An arginine in a loop of the target, an ASCH domain-containing protein from Streptomyces, offers a positive charge within a site built mostly from loops. Facing it is a helical minibinder of 74 residues.

Target sequence: MKALTIRQPWADAIIHQTKRTENRTWKTTYRGPVLIHAGAAHDPQAAIYGPRPDIRSAILAIASITDCHYSDDGQCCGPWGNEHTYHWTLANVTPLPTPVPCKGRLGLWTPSDDVTTRATQQTEGNPR

Starting binder: GVDLEYARRALRNPRSDEEMARIQRRLIDDYRRTGSEYVLVVILDYFYSIAQIDNPRLKRLAREVEEIAEKVEP

A model of the two together, with the target as the first chain:
């Protein structure tokens, strides 16, 4: 399963607020499940006050990438879409009860089998 | 250091692979000299823009960025 590393506070905005558009300088043809990973760093261009709990270096949720398109004026995807960037649409955001610590990587990356299993067992397990 | 707003605009719409390579080289060299996290963010943000291009110079630059990313943990 792919993971995407996102700087805080934007990872928390996906988990705890309404952010469903991720802004990237590059496009992807990948569609399907993605692990939402909070990176080690805070975005230095973001306001100091952001969503909590500000967890770093951990997988926080499972979601799906459902679309990727370029936006010139940033007006197509609500308040989370920036101008002059690719908009990646996220859906079906399922927070993990227990974040899974791991280091982040650039791009769409594949975590170890152990990390992936720790994340996916929290949401795909038999509810029984 | 390097003018980051200019660099972002030029990397967003590069005129050529050669222009992209020149700008990425300047950013990497500036980061290695200064340690600026603002420069680092621009380098990392445009990593996949350079890594996806089938150009030997850009692929070498992408490997340099990967080495930086291994050390700094994104």
């Amino acid at each position: 399963m792919k993971a995407l590393t996102i700087r805080q506070p934007w990872a928390d905005a996906i988990i705890h607020q309404t952010k469903r558009t991720e802004n990237r300088t590059w496009k992807t043809t990948y569609r399907g499940p993605v692990l939402i990973h909070a990176g080690a760093a805070h975005d230095p261009q973001a306001a100091i006050y952001g969503p909590r709990p500000d967890i770093r270096s951990a997988i926080l949720a499972i979601a799906s990438i459902t679309d990727c398109h370029y936006s010139d004026d940033g007006q197509c995807c609500g308040p989370w879409g920036n101008e002059h960037t690719y908009h990646w649409t996220l859906a079906n955001v399922t927070p993990l009860p227990t974040p899974v610590p791991c280091k982040g990587r650039l791009g769409l990356w594949t975590p170890s089998d152990d990390v992936t299993t720790r994340a996916t067992q929290q949401t795909e397990g038999n509810p029984r | 250091g390097v003018d980051l707003e200019y660099a972002r605009r030029a990397l967003r719409n590069p005129r050529s692979d050669e222009e992209m390579a020149r700008i990425q080289r300047r950013l990497i060299d500036d980061y290695r000299r200064t340690g600026s996290e603002y420069v680092l963010v621009v380098i990392l943000d445009y990593f996949y823009s350079i890594a996806q291009i089938d150009n030997p110079r850009l692929k070498r630059l992408a490997r340099e960025v990967e080495e930086i990313a291994e050390k700094v943990e994104p």

All structures and binding changes here are a model's predictions for each variant, and none is measured. Mutations are always in the binder, and each step is compared with the parent sequence, the best design so far.

## Step 1: Y46H

Binder Tyr46, in helix 3, rests against target Thr25. Should Y46H be avoided?

Prediction: Not necessarily; it is about neutral. Histidine keeps the Thr25 contact, so either ring seems to serve. The parent sequence stays.

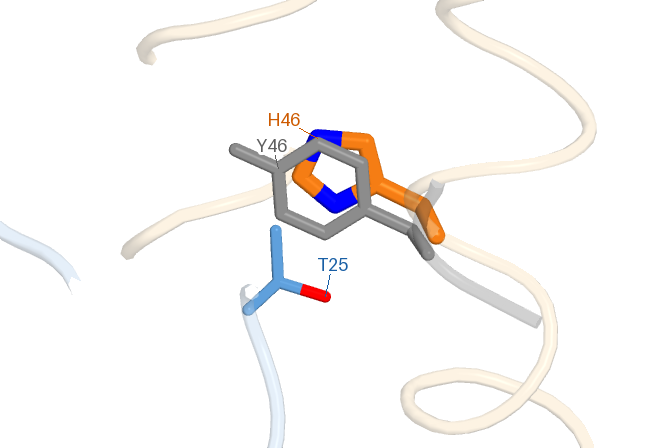
Y46H beside target Thr25, with the old side chain gray, the new one orange and target residues blue. Each close-up shows one of several predicted models, with close polar atoms joined by dashes; the text goes by what most predictions agree on, which may be fewer bonds.

## Step 2: R12Y and Y48K

Binder Arg12, in helix 1, touches target His84. Binder Tyr48, in helix 3, lies against target Trp26, Leu106 and Gly107, hydrogen-bonding to the Leu106 backbone. Is binding preserved with R12Y and Y48K?

Prediction: No, it is reduced. The model cannot place this variant reliably, and neither mutation can be blamed alone.

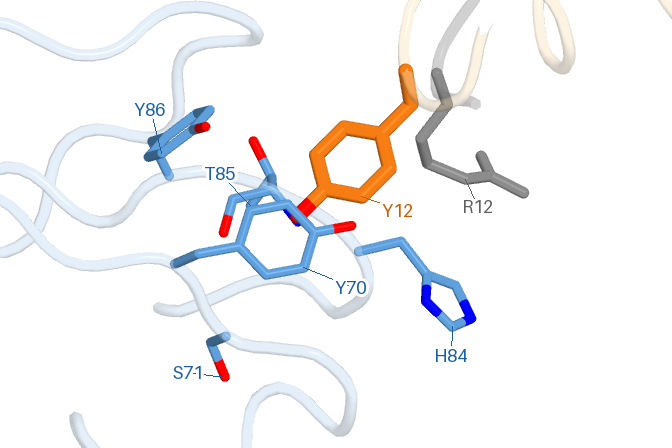
R12Y overlaid on the parent's pose, with target Tyr70, His84 and Tyr86.

## Step 3: R8N and Q52W

Binder Arg8, in helix 1, hydrogen-bonds to target Gln45, while binder Gln52, in helix 3, has no lasting contact. Do R8N and Q52W improve complementarity?

Prediction: No, binding worsens. No dependable pose emerges, so contacts cannot explain why.

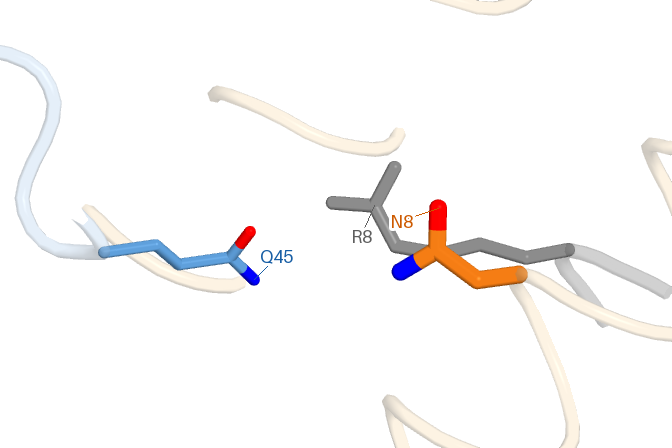
R8N with target Gln45.

## Step 4: F47Y and S49K

In binder helix 3, Phe47 leans on target Leu106, and Ser49 grazes target Thr25 and Trp26. Should F47Y with S49K be avoided?

Prediction: No, the pair boosts binding, and both join the parent sequence. Tyr47 still meets Leu106, while Lys49 finds no steady partner. These contacts neither explain the gain nor show which mutation supplies it.

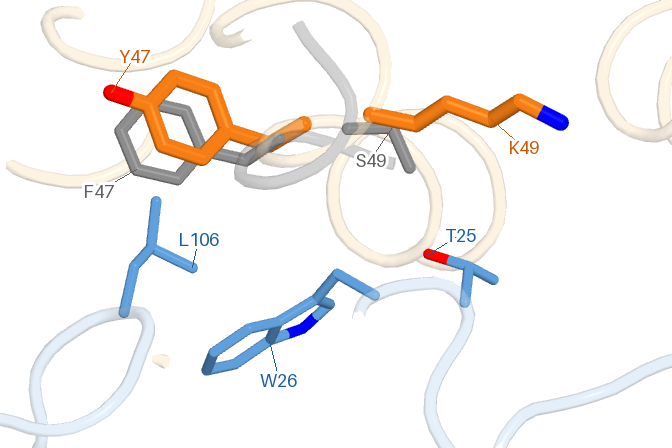
F47Y and S49K with target Thr25, Trp26 and Leu106.

## Step 5: L44G

Binder Leu44, in helix 3, now only brushes target Arg7 and Leu106. Is binding preserved in the L44G variant?

Prediction: No, it is greatly reduced, and the pose becomes uncertain. Such light contacts hardly account for this; glycine may destabilize the helix or leave a cavity.

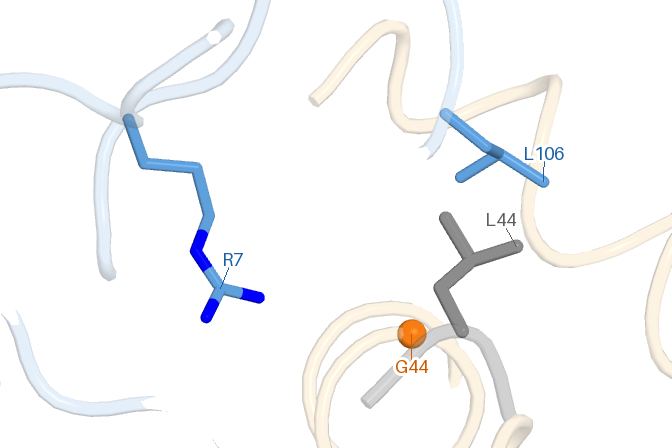
L44G with target Arg7 and Leu106.

## Step 6: D45Y and E73W

Binder Asp45, in helix 3, makes a salt bridge with target Arg7 and a backbone hydrogen bond to Thr25. Glu73, in the binder's tail, touches target Ala40 and Lys103 and hydrogen-bonds to Ser57. Do D45Y and E73W improve the fit?

Prediction: No, binding worsens sharply, with no trustworthy pose. Trading carboxylates for bulky rings probably costs polar contacts, though each mutation's share is unknown.

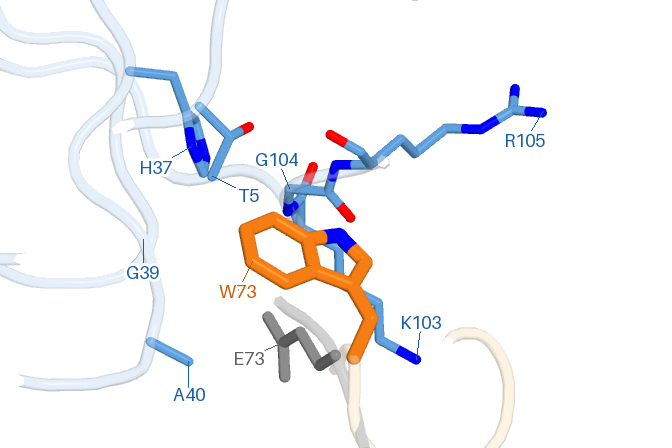
E73W overlaid on the parent's pose, with target residues including Thr5, Ala40 and Lys103.

## Step 7: P74I

The binder's C-terminal Pro74 lies along target Gly104, Arg105 and Leu106 and shares a backbone hydrogen bond with Ala40. Should P74I be avoided?

Prediction: No, it strengthens binding and is carried forward. Ile74 keeps the same partners; perhaps its branched side chain and freer backbone settle better against the loop.

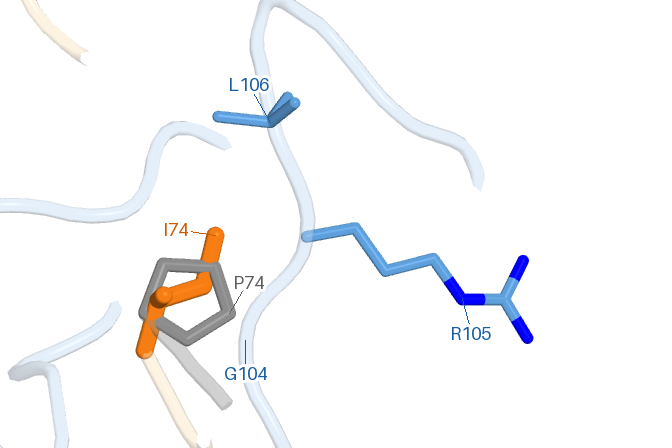
P74I with target Gly104, Arg105 and Leu106.

## Step 8: V41W

Binder Val41, in helix 3, nestles against target Arg7 and Pro44. Is binding preserved with V41W?

Prediction: No, it is reduced. Trp41 touches target Arg7 and Ala41 but leaves Pro44. Binder Tyr38 loses its hydrogen bond to the Pro44 backbone and its contact with target Gln45, and binder Glu73 parts from target Lys103. The large ring seems to displace its neighbors.

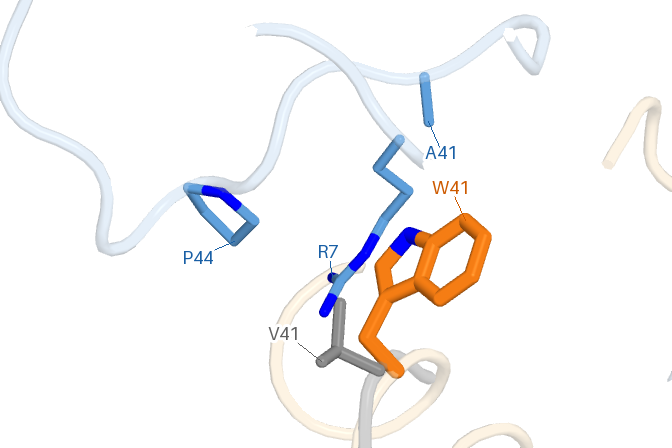
V41W with target Arg7, Ala41 and Pro44.

## Step 9: R12T and V41Y

Binder Arg12 meets target His84, and binder Val41 meets target Arg7 and Pro44. Do R12T and V41Y improve complementarity?

Prediction: No, binding worsens. Thr12 scarcely reaches His84, Tyr41 contacts target Arg7 and Ala41, and binder Tyr38 loses the same contacts as before. The resemblance to V41W suggests that bulk at position 41 is responsible.

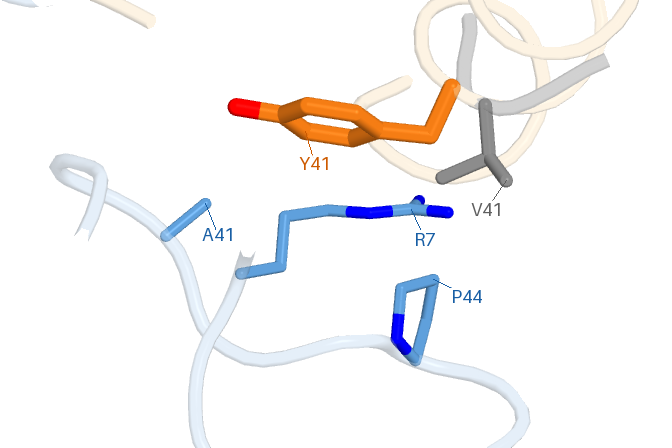
V41Y with target Arg7, Ala41 and Pro44.

## Step 10: Y48E

Binder Tyr48 spreads across target Trp26, Leu106 and Gly107. Should Y48E be avoided?

Prediction: No, it boosts binding greatly and enters the parent sequence. Glu48 gives up Leu106, keeps Trp26 and Gly107, and hydrogen-bonds to the Gly107 backbone. A carboxylate is a good acceptor for a backbone NH, which plausibly explains the gain, even as binder Arg8 loses its bond to target Gln45.

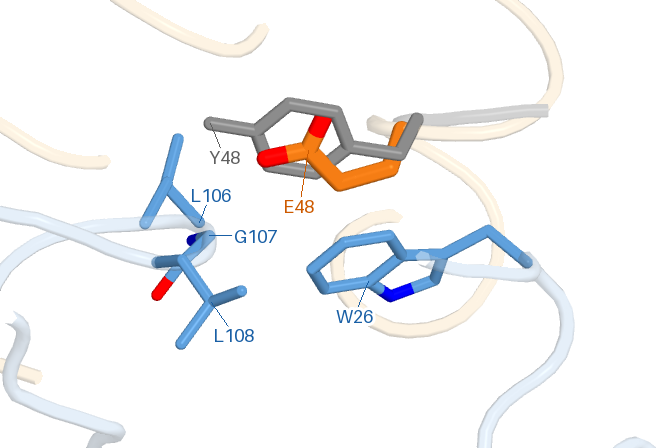
Y48E with target Trp26, Leu106, Gly107 and Leu108.

## Step 11: R12T

Binder Arg12 still rests on target His84. Is binding preserved with R12T alone?

Prediction: Yes, essentially. Thr12 only skims target Tyr70 and His84, so the arginine's contact appears dispensable, which again implicates V41Y in step 9. The parent sequence keeps Arg12.

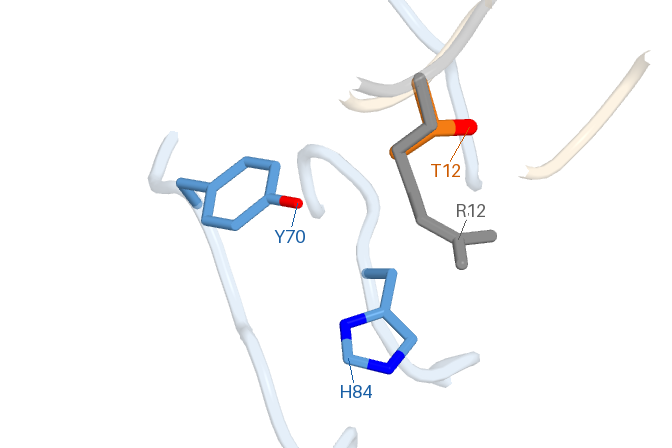
R12T with target Tyr70 and His84.

## Step 12: E37P and V41D

In binder helix 3, Glu37 and Val41 both touch target Pro44, and Val41 also meets target Arg7. Do E37P and V41D make a better match?

Prediction: No, binding weakens. Pro37 hardly reaches Pro44. Asp41 keeps Pro44 and gains a salt bridge to Arg7 and a hydrogen bond to target Gln45, but sits near target Asp43. Binder Tyr38 again loses its Pro44 hydrogen bond and Gln45 contact. Those losses, charge repulsion or proline's effect on the helix could outweigh the new bonds.

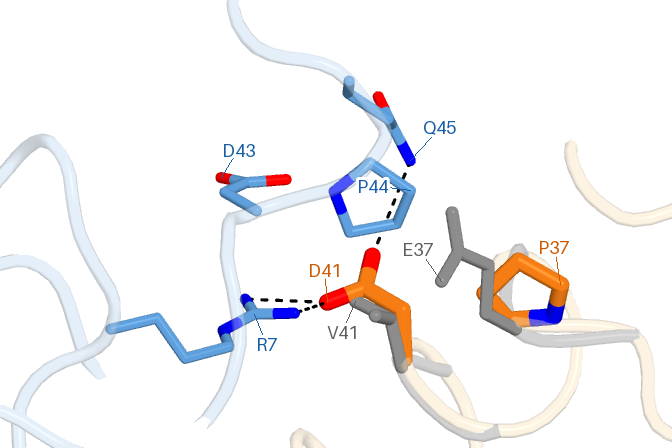
V41D and E37P with target Arg7, Asp43, Pro44 and Gln45.

## Step 13: D45K

Binder Asp45 pairs with target Arg7 and makes a backbone hydrogen bond to Thr25. Should D45K be avoided?

Prediction: Yes, binding drops steeply. Lys45 touches Thr25 and keeps the backbone bond, but the salt bridge is gone. That loss is the likely cause, perhaps compounded by a positive charge near Arg7.

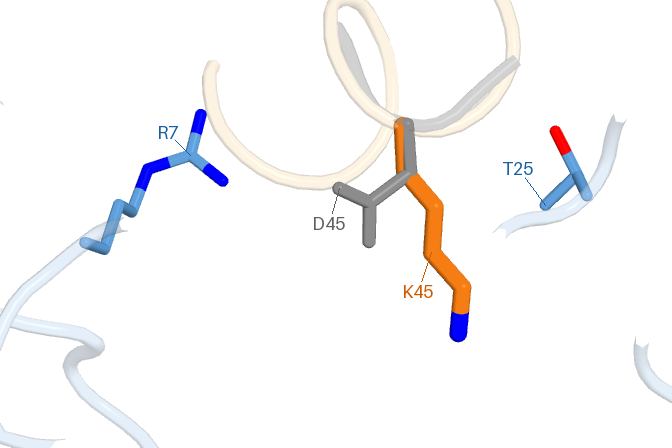
D45K with target Arg7 and Thr25.

## Step 14: I74W

Binder Ile74 covers target Gly104, Arg105 and Leu106, its backbone bonded to that of Ala40. Is binding preserved with I74W?

Prediction: Yes, it is about unchanged. Trp74 keeps the loop contacts, adds target Thr5 and shifts its backbone bond to target Ala41. Binder Glu73 loses target Ser57 and Lys103, so gains and losses may cancel. Ile74 stays.

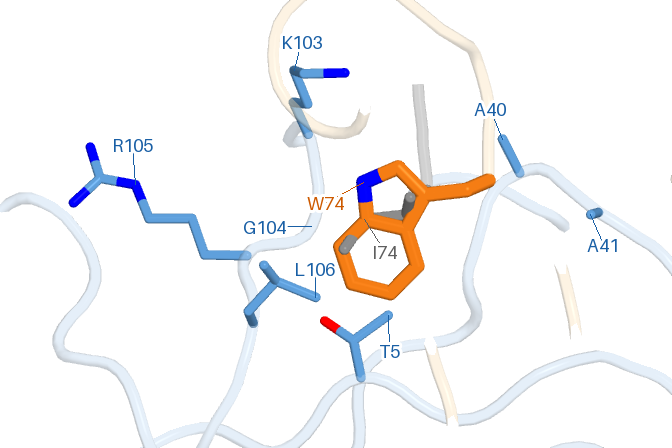
I74W with target Thr5, Ala40, Ala41 and Lys103 through Leu106.

## Step 15: D45L

Binder Asp45 engages target Arg7 and Thr25; leucine branches similarly but carries no charge. Does D45L improve complementarity?

Prediction: No, binding worsens greatly, and no reliable pose remains. Together with D45K, this suggests that the negative charge itself matters.

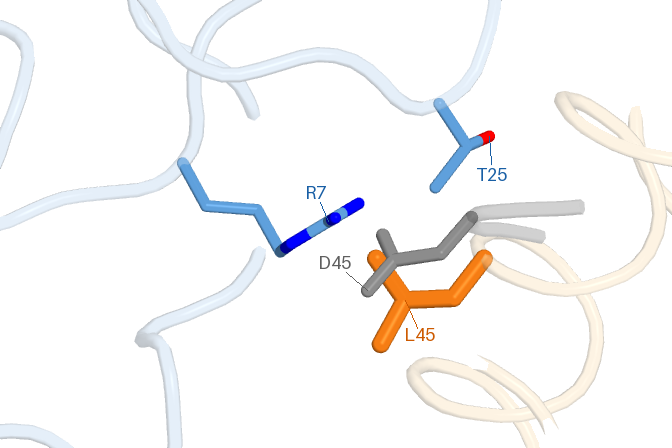
D45L with target Arg7 and Thr25.

## Step 16: E66I

Binder Glu66, in helix 4, lightly touches target Leu106. Should E66I be avoided?

Prediction: Yes, binding drops. Ile66 makes no persistent target contact. The contacts explain little, though isoleucine may suit this helical position less well.

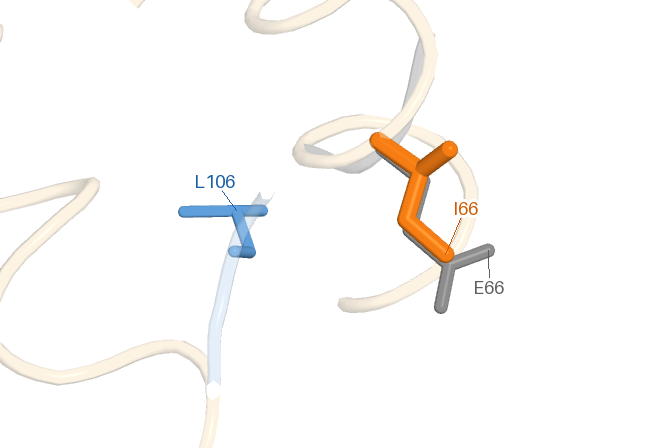
E66I with target Leu106.

## What the predictions favor

The best design carries F47Y, Y48E, S49K and P74I, and its predicted binding is far better than the start's, with a confidently modelled interface.

Final binder: GVDLEYARRALRNPRSDEEMARIQRRLIDDYRRTGSEYVLVVILDYYEKIAQIDNPRLKRLAREVEEIAEKVEI

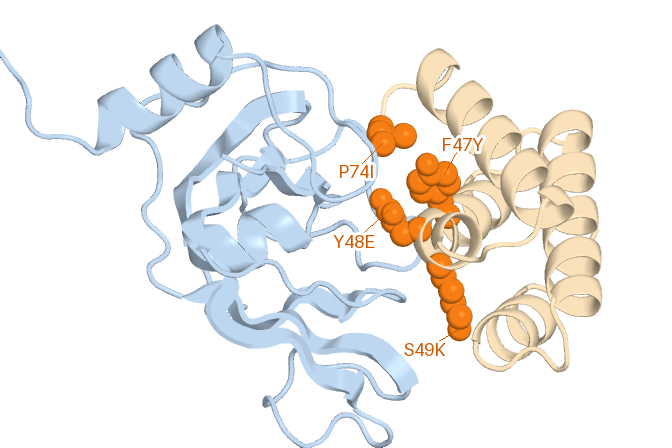
The final complex, with the target pale blue, the binder pale orange and side chains that differ from the start as orange spheres.

The predictions favor two acidic anchors on binder helix 3: Asp45 for target Arg7, and Glu48 for the target's Gly107 backbone. Around them, they favor compact, nonpolar Val41, with Tyr38 reaching the target's Pro44 backbone, and leucine over glycine at position 44. Against the target's Gly104 to Leu106 loop, isoleucine or tryptophan is preferred to proline at binder position 74. Binder Tyr47, on target Leu106, is supported only together with Lys49.

Binder position 12 tolerates threonine, and position 46 histidine. The predictions argue against removing the negative charge at binder position 45, glycine at 44, large rings at 41 and isoleucine at 66.